A lysine stands out on this target's surface. It sits on a helix, among mostly greasy neighbors, and its positive charge invites an acidic partner. The target is a short-chain dehydrogenase from Caballeronia arvi, possibly just one domain of it; the family uses NAD(H) or NADP(H) to carry out redox chemistry. The binder is a nanobody, a single antibody domain that reaches its target mainly through three loops, CDR1, CDR2 and CDR3. Nothing here was measured: the structures and the outcomes alike come from a structure prediction model.

Target sequence: MDVNYFGTLAMTRAFAPALARTHGSAMLNMLSMLALVSLPMAATYSASKAAALSLTRSVRAEFEAQGTQVVGVLAVQTETEMGGKLPEPRMTPQEVVNDALDAIEAGISDEIVAGSQSRGVHQAFIADPKGLQAKMSTRLPQRG

Starting binder sequence: EVQLVESGGGLVQAGGSLRLSCVASGIGADIDYMAWYRQPPGNERDWVATIFNDKGNSADSVKGRFTVSRDNAKNTLYLQMNSLEPEDTATYYCWDIFRFIWGQGTLVTVSS

Backbone model:
């Protein structure tokens, strides 16, 4: 709820005159580390986030002339996205929101890595992106 | 069930060293893709170092002082902490990157 709510709110705020008057307009797009690597068990979700990343990059270029920041938020799942599948403790939505708001305050118009668990996963991606994908690919969906 | 158990924490004086261990156990347990995190008193858990295959990286605040390593035969991840400072006081956790499993933590206290 909270992460999805703020994503929706950021889209609304990017089109509202109040955002343009306060800090310039800004858009937050809630992405995923699965925009960068595919998890076969969640192939449709991974594909949707990769597509969302591509769209975010295009929108950023389009909105540059009007001074609108477009921040793509790369994060692992939070407690609000889970439905109970990831072990506790999980990243909180507040942790992700705080990092996203910090990026807006800093004038960033780019992808950011939000949340402590996201930083750990992102460092694995930086170190060996092909190796990370190979490990993700050992996690296949059940057939049957 | 994969389980992670940290050990090796304790009280150490500034400038000292500690070596933390994280043992992975259970069916399918491995330590191929692991991270160390720490939670200072009154603060959130934050990333310290990652090891992925035999490649590693660490946070700027500990770079050059902390080294992550592993012993695959023992399913054990290590964090070697040198030149400890009071700011390093925290509960240290290991974390399995793919399973999102945490250990129970081991407390490190660095006194002046």
């Amino acid at each position: 709820m909270d992460v999805n709510y703020f994503g929706t709110l950021a889209m609304t705020r990017a089109f509202a005159p109040a955002l343009a008057r306060t800090h310039g307009s800004a858009m937050l797009n809630m992405l995923s580390m699965l925009a960068l690597v595919s998890l076969p068990m969640a192939a449709t979700y991974s594909a949707s986030k990769a597509a969302a990343l591509s769209l975010t990059r295009s929108v950023r270029a389009e909105f540059e002339a009007q001074g609108t920041q477009v921040v793509g938020v790369l994060a692992v799942q939070t407690e609000t996205e889970m439905g109970g599948k990831l072990p506790e403790p999980r990243m909180t939505p507040q942790e992700v929101v705080n990092d996203a708001l910090d990026a807006i305050e800093a004038g960033i118009s780019d992808e950011i890595v939000a949340g402590s668990q996201s930083r750990g996963v992102h460092q694995a991606f930086i170190a060996d992106p092909k190796g990370l994908q190979a490990k993700m690919s050992t996690r296949l969906p059940q057939r049957g | 069930e994969v389980q992670l158990v940290e050990s090796g924490g304790g009280l150490v004086q500034a400038g000292g060293s500690l070596r933390l261990s994280c043992v992975a156990s259970g069916i399918g347990a491995d330590i191929d893709y692991m991270a160390w995190y720490r939670q200072p008193p009154g603060n959130e858990r934050d990333w310290v170092a990652t090891i992925f295959n035999d490649k590693g990286n660490s946070a700027d605040s500990v770079k050059g002082r902390f080294t992550v390593s592993r012993d695959n035969a023992k399913n054990t991840l290590y964090l070697q902490m040198n030149s400890l400072e009071p700011e390093d006081t925290a509960t240290y956790y290991c974390w399995d990157i793919f399973r999102f499993i945490w250990g129970q933590g081991t407390l490190v206290t660095v006194s002046s």

Residues are numbered sequentially along each chain, not by an antibody scheme. The lysine is the target's K135. In the starting model, the binder's D30 forms a salt bridge with it, while Y33 and F98 pack against it. CDR2 lies over the target helix that carries G120, Q123 and A124, and over D128 just beyond. CDR3 places W95 and I97 on V121 of that helix, and F100 in a pocket lined by V76, L86, P87 and Q117. Each round below mutates the parent, meaning the best design so far.

Problem: Round 1 introduces N57Q+I97T, one mutation in CDR2 and one in CDR3. Does the double variant outperform the parent at binding?

Solution: No, it is predicted to underperform by a wide margin. In the parent, N57 hydrogen-bonds to the target's Q123 and I97 packs on V121. The model cannot place the variant reliably, so there are no new contacts to read. Threonine is more polar than isoleucine and may suit greasy V121 less well, but the two mutations came together and neither can be blamed alone. The parent stays as it was.

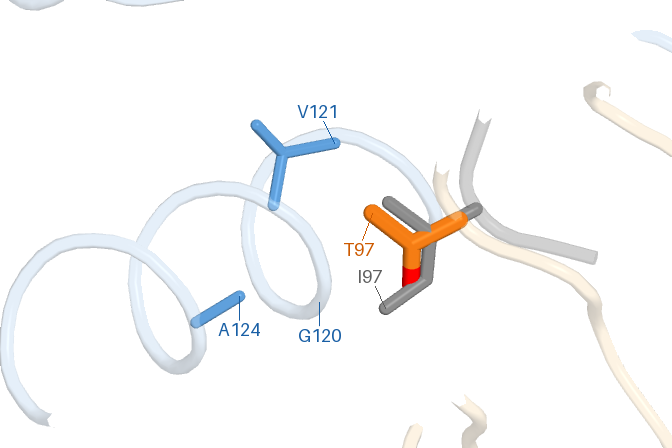
Close-up of I97T, with the old side chain in gray, the new one in orange and the target's G120, V121 and A124 in blue. Here and below, any dashes link polar atoms that lie close in one sampled model; some don't hold up in repeat predictions, and the text doesn't count them.

Problem: Round 2 takes the parent and introduces S58Y, at the end of CDR2. Is binding to the target predicted to drop?

Solution: Yes, it is predicted to drop. Neither S58 nor Y58 holds a steady contact with the target. What changes is next door, where N57 loses its hydrogen bond to Q123. Perhaps the much larger tyrosine disturbs its neighbor. S58 is kept.

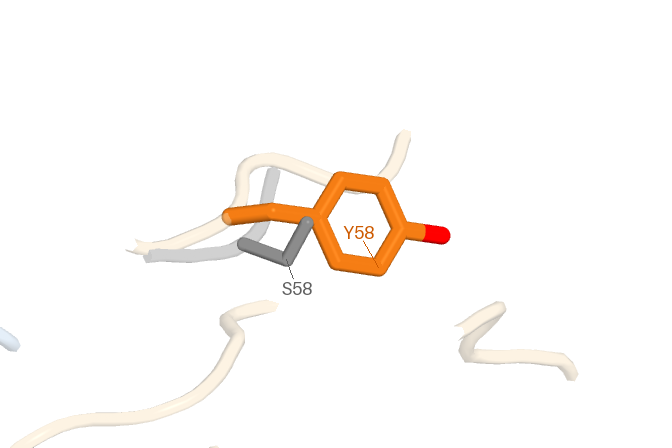
Close-up of S58Y, old side chain gray and new one orange, with no target residue near enough to be drawn.

Problem: Round 3 introduces R99T, in CDR3. Is this a neutral change as far as binding goes?

Solution: No, it is predicted to be beneficial. The contacts don't say why: R99 only grazes the target's P87, and T99 does little more, brushing L86 and P87. The gain is best taken as a model result without a visible cause. R99T is carried forward into the parent.

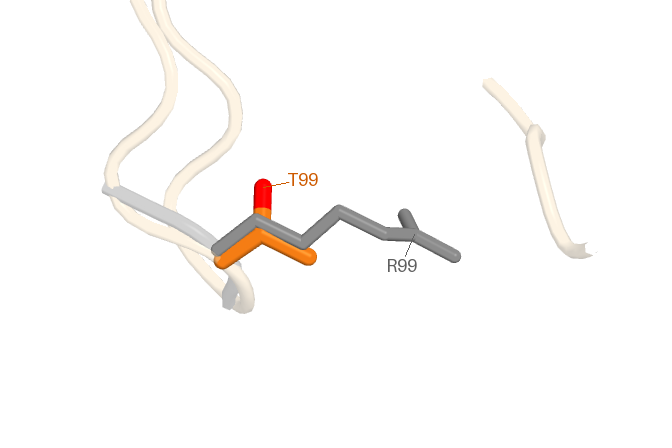
Close-up of R99T, old side chain gray and new one orange, with no target residue near enough to be drawn.

Problem: Round 4 introduces Y33W+F100L, pairing a CDR1 mutation with a CDR3 one. Might this variant be expected to bind the target more poorly?

Solution: Yes, poorer binding is expected. W33 actually touches more of the target than Y33 did, adding V121, A124 and L132 to K135. L100, however, keeps only P87, where F100 also packed on V76 and L86. Elsewhere, T50 and W102 lose hydrogen bonds to the backbone of G120 and P89. Those losses may outweigh the wider reach of the tryptophan, though the pair doesn't show which mutation matters more. Neither is kept.

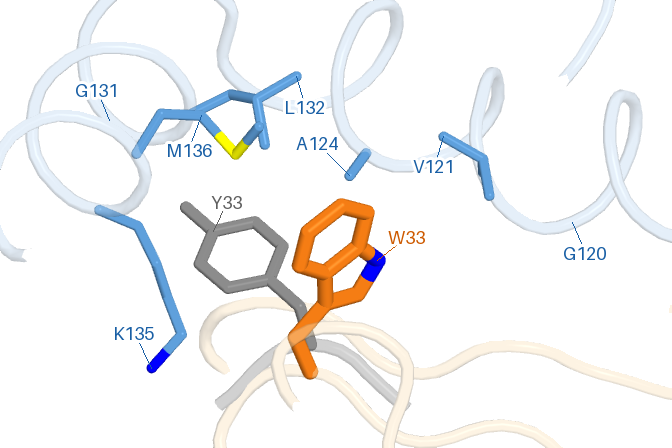
Close-up of Y33W, old side chain gray and new one orange, beside the target's G120, V121, A124, G131, L132, K135 and M136 in blue.

Problem: Round 5 introduces T50Y, in CDR2. State how it alters the interaction between the binder and the target.

Solution: The interaction is predicted to be strongly diminished. T50 is a small residue whose side chain hydrogen-bonds to the backbone of G120 while packing on Q123 and A124. Y50 packs on Q123 and A127 but loses that hydrogen bond. The damage spreads: Y37 no longer packs on Q117, W47 leaves G120, and N57 loses its bond to Q123. A likely reason is that tyrosine is too big for this spot. The parent keeps T50.

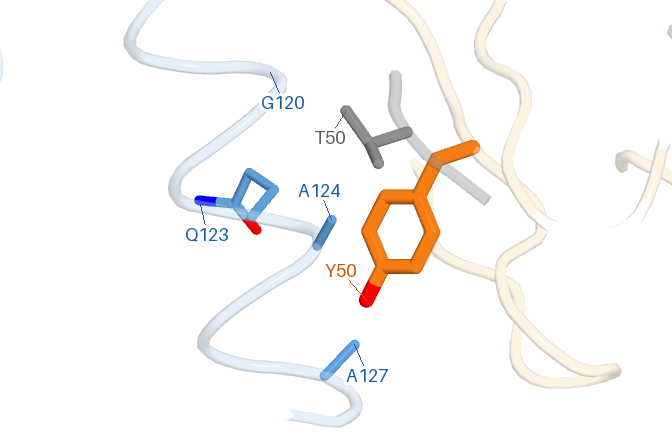
Close-up of T50Y, old side chain gray and new one orange, beside the target's G120, Q123, A124 and A127 in blue.

Problem: Round 6 introduces F52T+F98L, which trims an aromatic ring from CDR2 and another from CDR3. Does the variant outperform the parent?

Solution: Yes, it is predicted to outperform. T52 packs on A127 and D128, where F52 packed on A124 and A127. L98 keeps K135 but gives up M136 and R139. T50 also loses its hydrogen bond to G120. In return, the binder's D32 now packs on K135 and forms a salt bridge with it, a second acidic partner for that lysine. This added charge pairing may account for the gain, but the credit can't be divided between the two mutations. Both are carried forward.

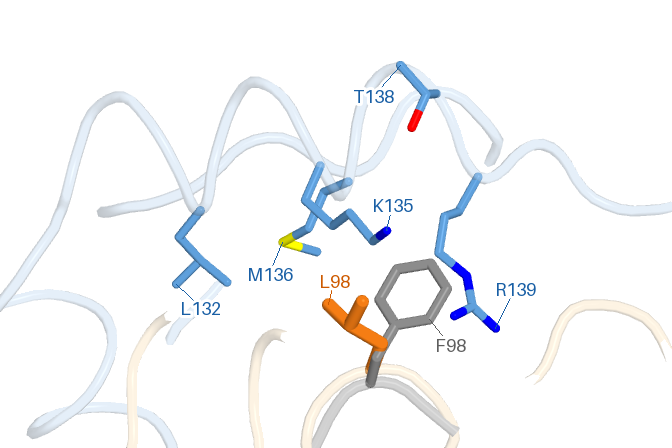
Close-up of F98L, old side chain gray and new one orange, beside the target's L132, K135, M136, T138 and R139 in blue.

Problem: Round 7 introduces D30E, in CDR1. Assume it is made in the new parent. Is binding predicted to drop?

Solution: No, it is predicted to stay about level. E30 keeps the salt bridge to K135, as expected when one acid replaces another. Some nearby contacts do fade, among them the packing of D32 on K135 and the hydrogen bonds from Y33 to the backbone of G131 and L132, yet the prediction hardly moves. With no gain to bank, D30 stays.

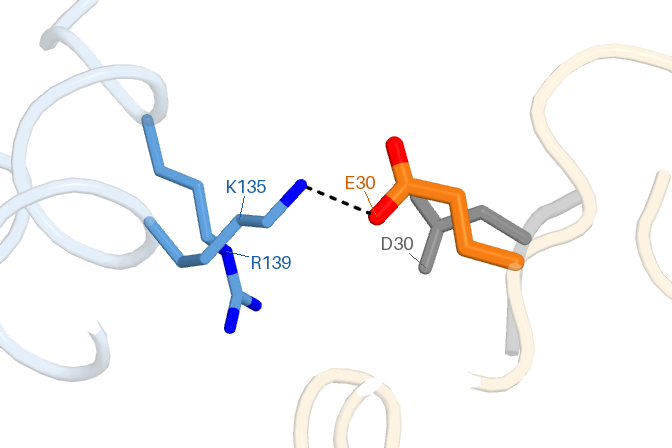
Close-up of D30E, old side chain gray and new one orange, beside the target's K135 and R139 in blue.

Problem: Round 8 introduces I101E, near the end of CDR3. Is it a neutral change as far as binding goes?

Solution: Yes, it is predicted to be roughly neutral. I101 makes only slight contact with P87, while E101 packs on it a little more fully. Swapping a greasy side chain for a charged one matters little here, probably because this position contributes so little to the interface. I101 is kept.

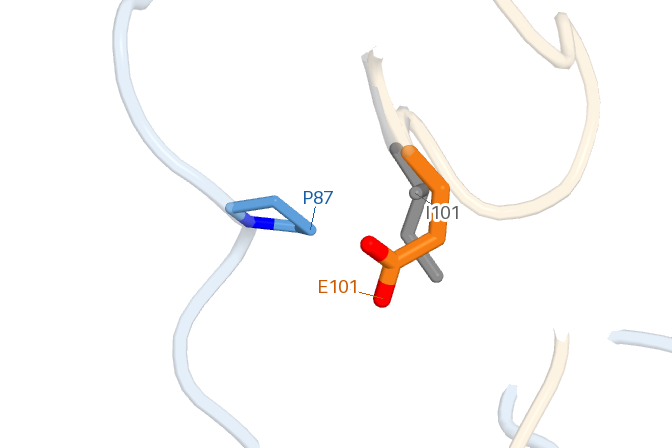
Close-up of I101E, old side chain gray and new one orange, beside the target's P87 in blue.

Problem: Round 9 introduces Y33V, in CDR1. Might the variant be expected to bind the target more poorly?

Solution: No; it is expected to bind better. On paper Y33 looks hard to replace, with hydrogen bonds to D128 and to the backbone of G131 and L132, plus packing on L132 and K135. V33 keeps only the packing. N53 also loses its hydrogen bond to D128. Meanwhile, T50 and T52 gain hydrogen bonds to the backbone of G120 and A124. The smaller valine may let CDR2 settle better against the helix. Y33V is carried forward.

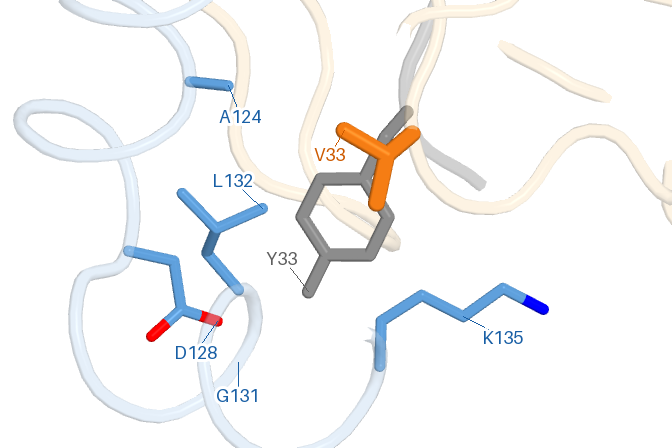
Close-up of Y33V, old side chain gray and new one orange, beside the target's A124, D128, G131, L132 and K135 in blue.

Problem: Round 10 returns to D30E, now in a parent that carries V33. State how it alters the interaction between the binder and the target.

Solution: It is predicted to leave the interaction essentially unaltered. The salt bridge to K135 is there before and after. Since the charge is the same, the extra length of glutamate seems to make little difference, whether residue 33 is tyrosine or valine. D30 stays.

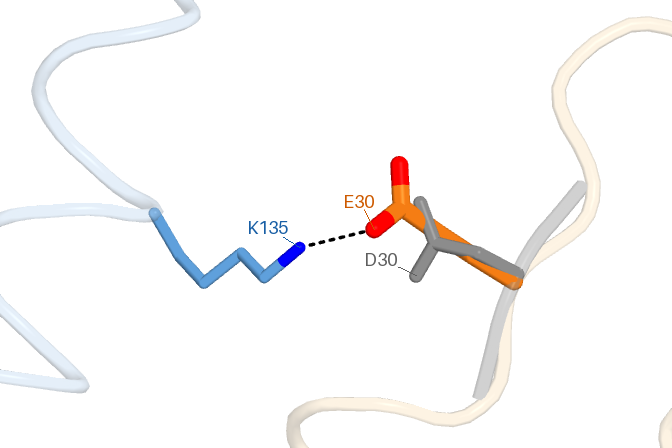
Close-up of D30E in the later parent, old side chain gray and new one orange, beside the target's K135 in blue.

Problem: Round 11 introduces T50K+N57D, both in CDR2. Does the variant outperform the parent?

Solution: No, it is predicted to underperform badly. T50 and N57 supply hydrogen bonds to the backbone of G120 and to Q123, and T50 also packs on Q123 and A124. The model finds no dependable placement for the variant, so the fate of those contacts is unknown. Lysine, like the earlier tyrosine, is much larger than threonine, which may be part of the trouble; N57D could contribute too. Neither is kept.

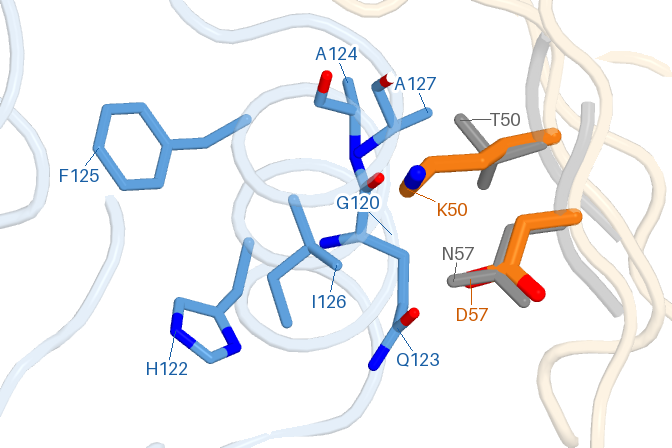
Close-up of T50K and N57D, with the variant laid onto the earlier design's pose, old side chains gray, new ones orange, and the target's G120, H122, Q123, A124, F125, I126 and A127 in blue.

Problem: Round 12 introduces V33Y+N57Y, restoring the original tyrosine in CDR1 and adding another in CDR2. Is binding predicted to drop?

Solution: Yes, it is predicted to drop. Y33 regains its hydrogen bonds to D128 and to the backbone of G131 and L132. Y57 packs on Q123 and A127 but gives up N57's hydrogen bond, and T50 and T52 lose theirs to G120 and A124. Losing those polar contacts in CDR2 may cost more than Y33 returns, though the two mutations can't be separated. V33 and N57 remain.

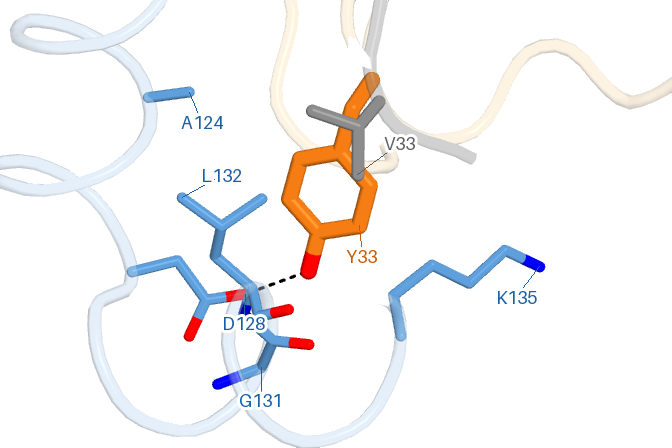
Close-up of V33Y, old side chain gray and new one orange, beside the target's A124, D128, G131, L132 and K135 in blue.

Problem: Round 13 introduces K55R, in CDR2. Is it a neutral change as far as binding goes?

Solution: Yes, it is predicted to be about neutral. K55 packs on A127 and D128 and forms a salt bridge with D128. R55 keeps the packing, but the salt bridge no longer appears. Arginine is still positively charged, so some attraction to D128 may persist. K55 is kept.

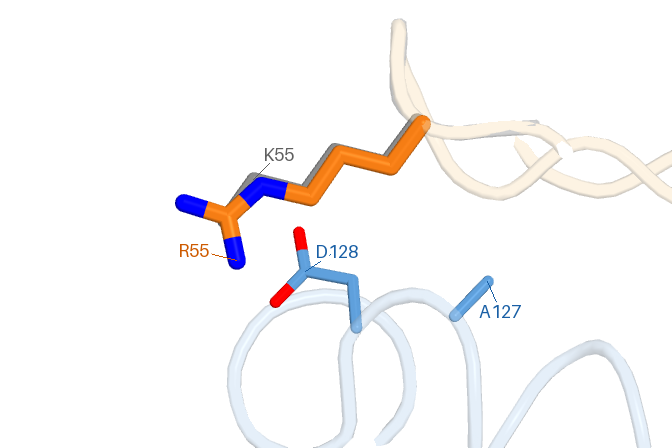
Close-up of K55R, old side chain gray and new one orange, beside the target's A127 and D128 in blue.

Problem: Round 14 introduces F100M, in CDR3. Might the variant be expected to bind more poorly?

Solution: No; binding should be similar. F100 packs on V76, L86, P87 and Q117, whereas M100 packs only on V76. So many lost contacts would suggest a penalty, and the contacts don't explain why none is predicted. F100 stays.

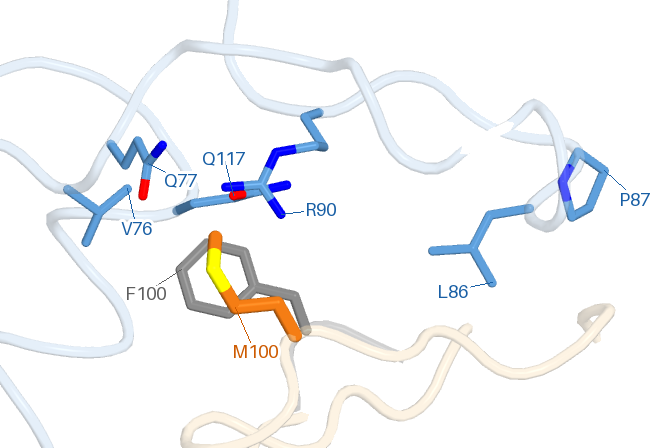
Close-up of F100M, old side chain gray and new one orange, beside the target's V76, Q77, L86, P87, R90 and Q117 in blue.

Problem: Round 15 introduces K55H+W95R, in CDR2 and CDR3. State how the pair alters the interaction between the binder and the target.

Solution: The interaction is predicted to be diminished. H55 still packs on A127 and D128 but loses the salt bridge. R95 gains a hydrogen bond to Q117 and gives up W95's packing on V121. Replacing a broad aromatic with a charged side chain may suit that greasy contact poorly, but K55H could share the blame. Neither is kept.

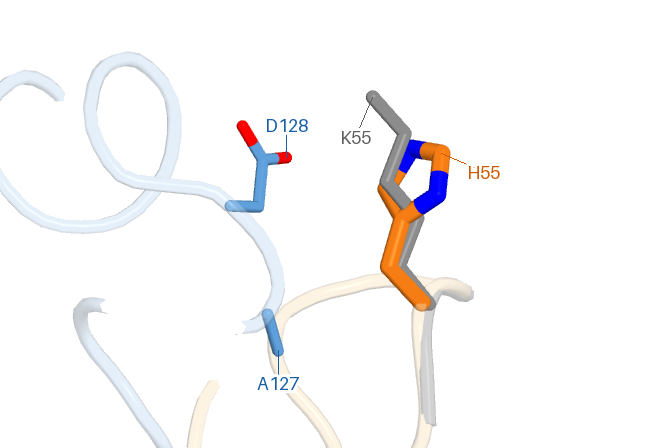
Close-up of K55H, old side chain gray and new one orange, beside the target's A127 and D128 in blue.

The best design is therefore the parent left by round 9, carrying R99T, F52T, F98L and Y33V. It is predicted to bind far better than the starting design, and the model is confident about its interface.

Final binder sequence: EVQLVESGGGLVQAGGSLRLSCVASGIGADIDVMAWYRQPPGNERDWVATITNDKGNSADSVKGRFTVSRDNAKNTLYLQMNSLEPEDTATYYCWDILTFIWGQGTLVTVSS

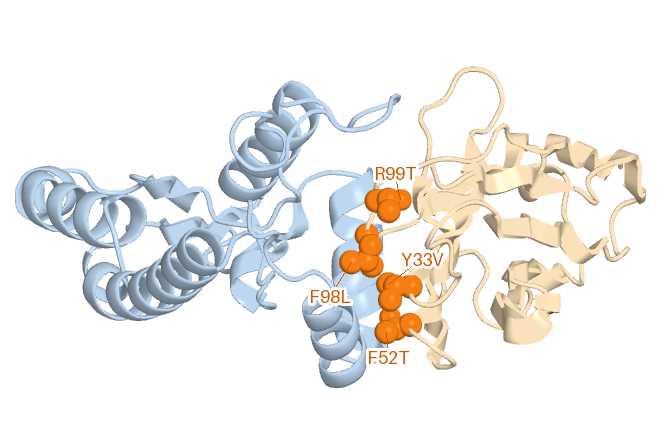
The whole final complex, with the target in pale blue, the binder in pale orange and the side chains that differ from the start shown as orange spheres.

What does this target want from a binder? For K135, the predictions favor acids in CDR1: position 30 works equally well as aspartate or glutamate, and D32 adds a second salt bridge in the final model. At 33, compact, greasy valine is favored over tyrosine; tryptophan fared poorly too, though only alongside F100L. Along the G120 to A124 helix, small threonines at 50 and 52 can reach the backbone. Avoid bulk at 50, where tyrosine alone was very costly. Keep N57 for Q123: every variant that changed it fell, though always with a partner mutation, and S58Y, which cost it that bond, fell as well. Near D128, a positive charge at 55 looks sensible, with lysine and arginine level. In CDR3, the safest reading is to keep W95 and I97 greasy against V121, since their polar or charged replacements failed, but only in pairs. Position 98 accepts leucine in a winning pair, and 100 tolerates methionine. Threonine is favored at 99 for reasons the contacts don't reveal, and 101 seems to matter little.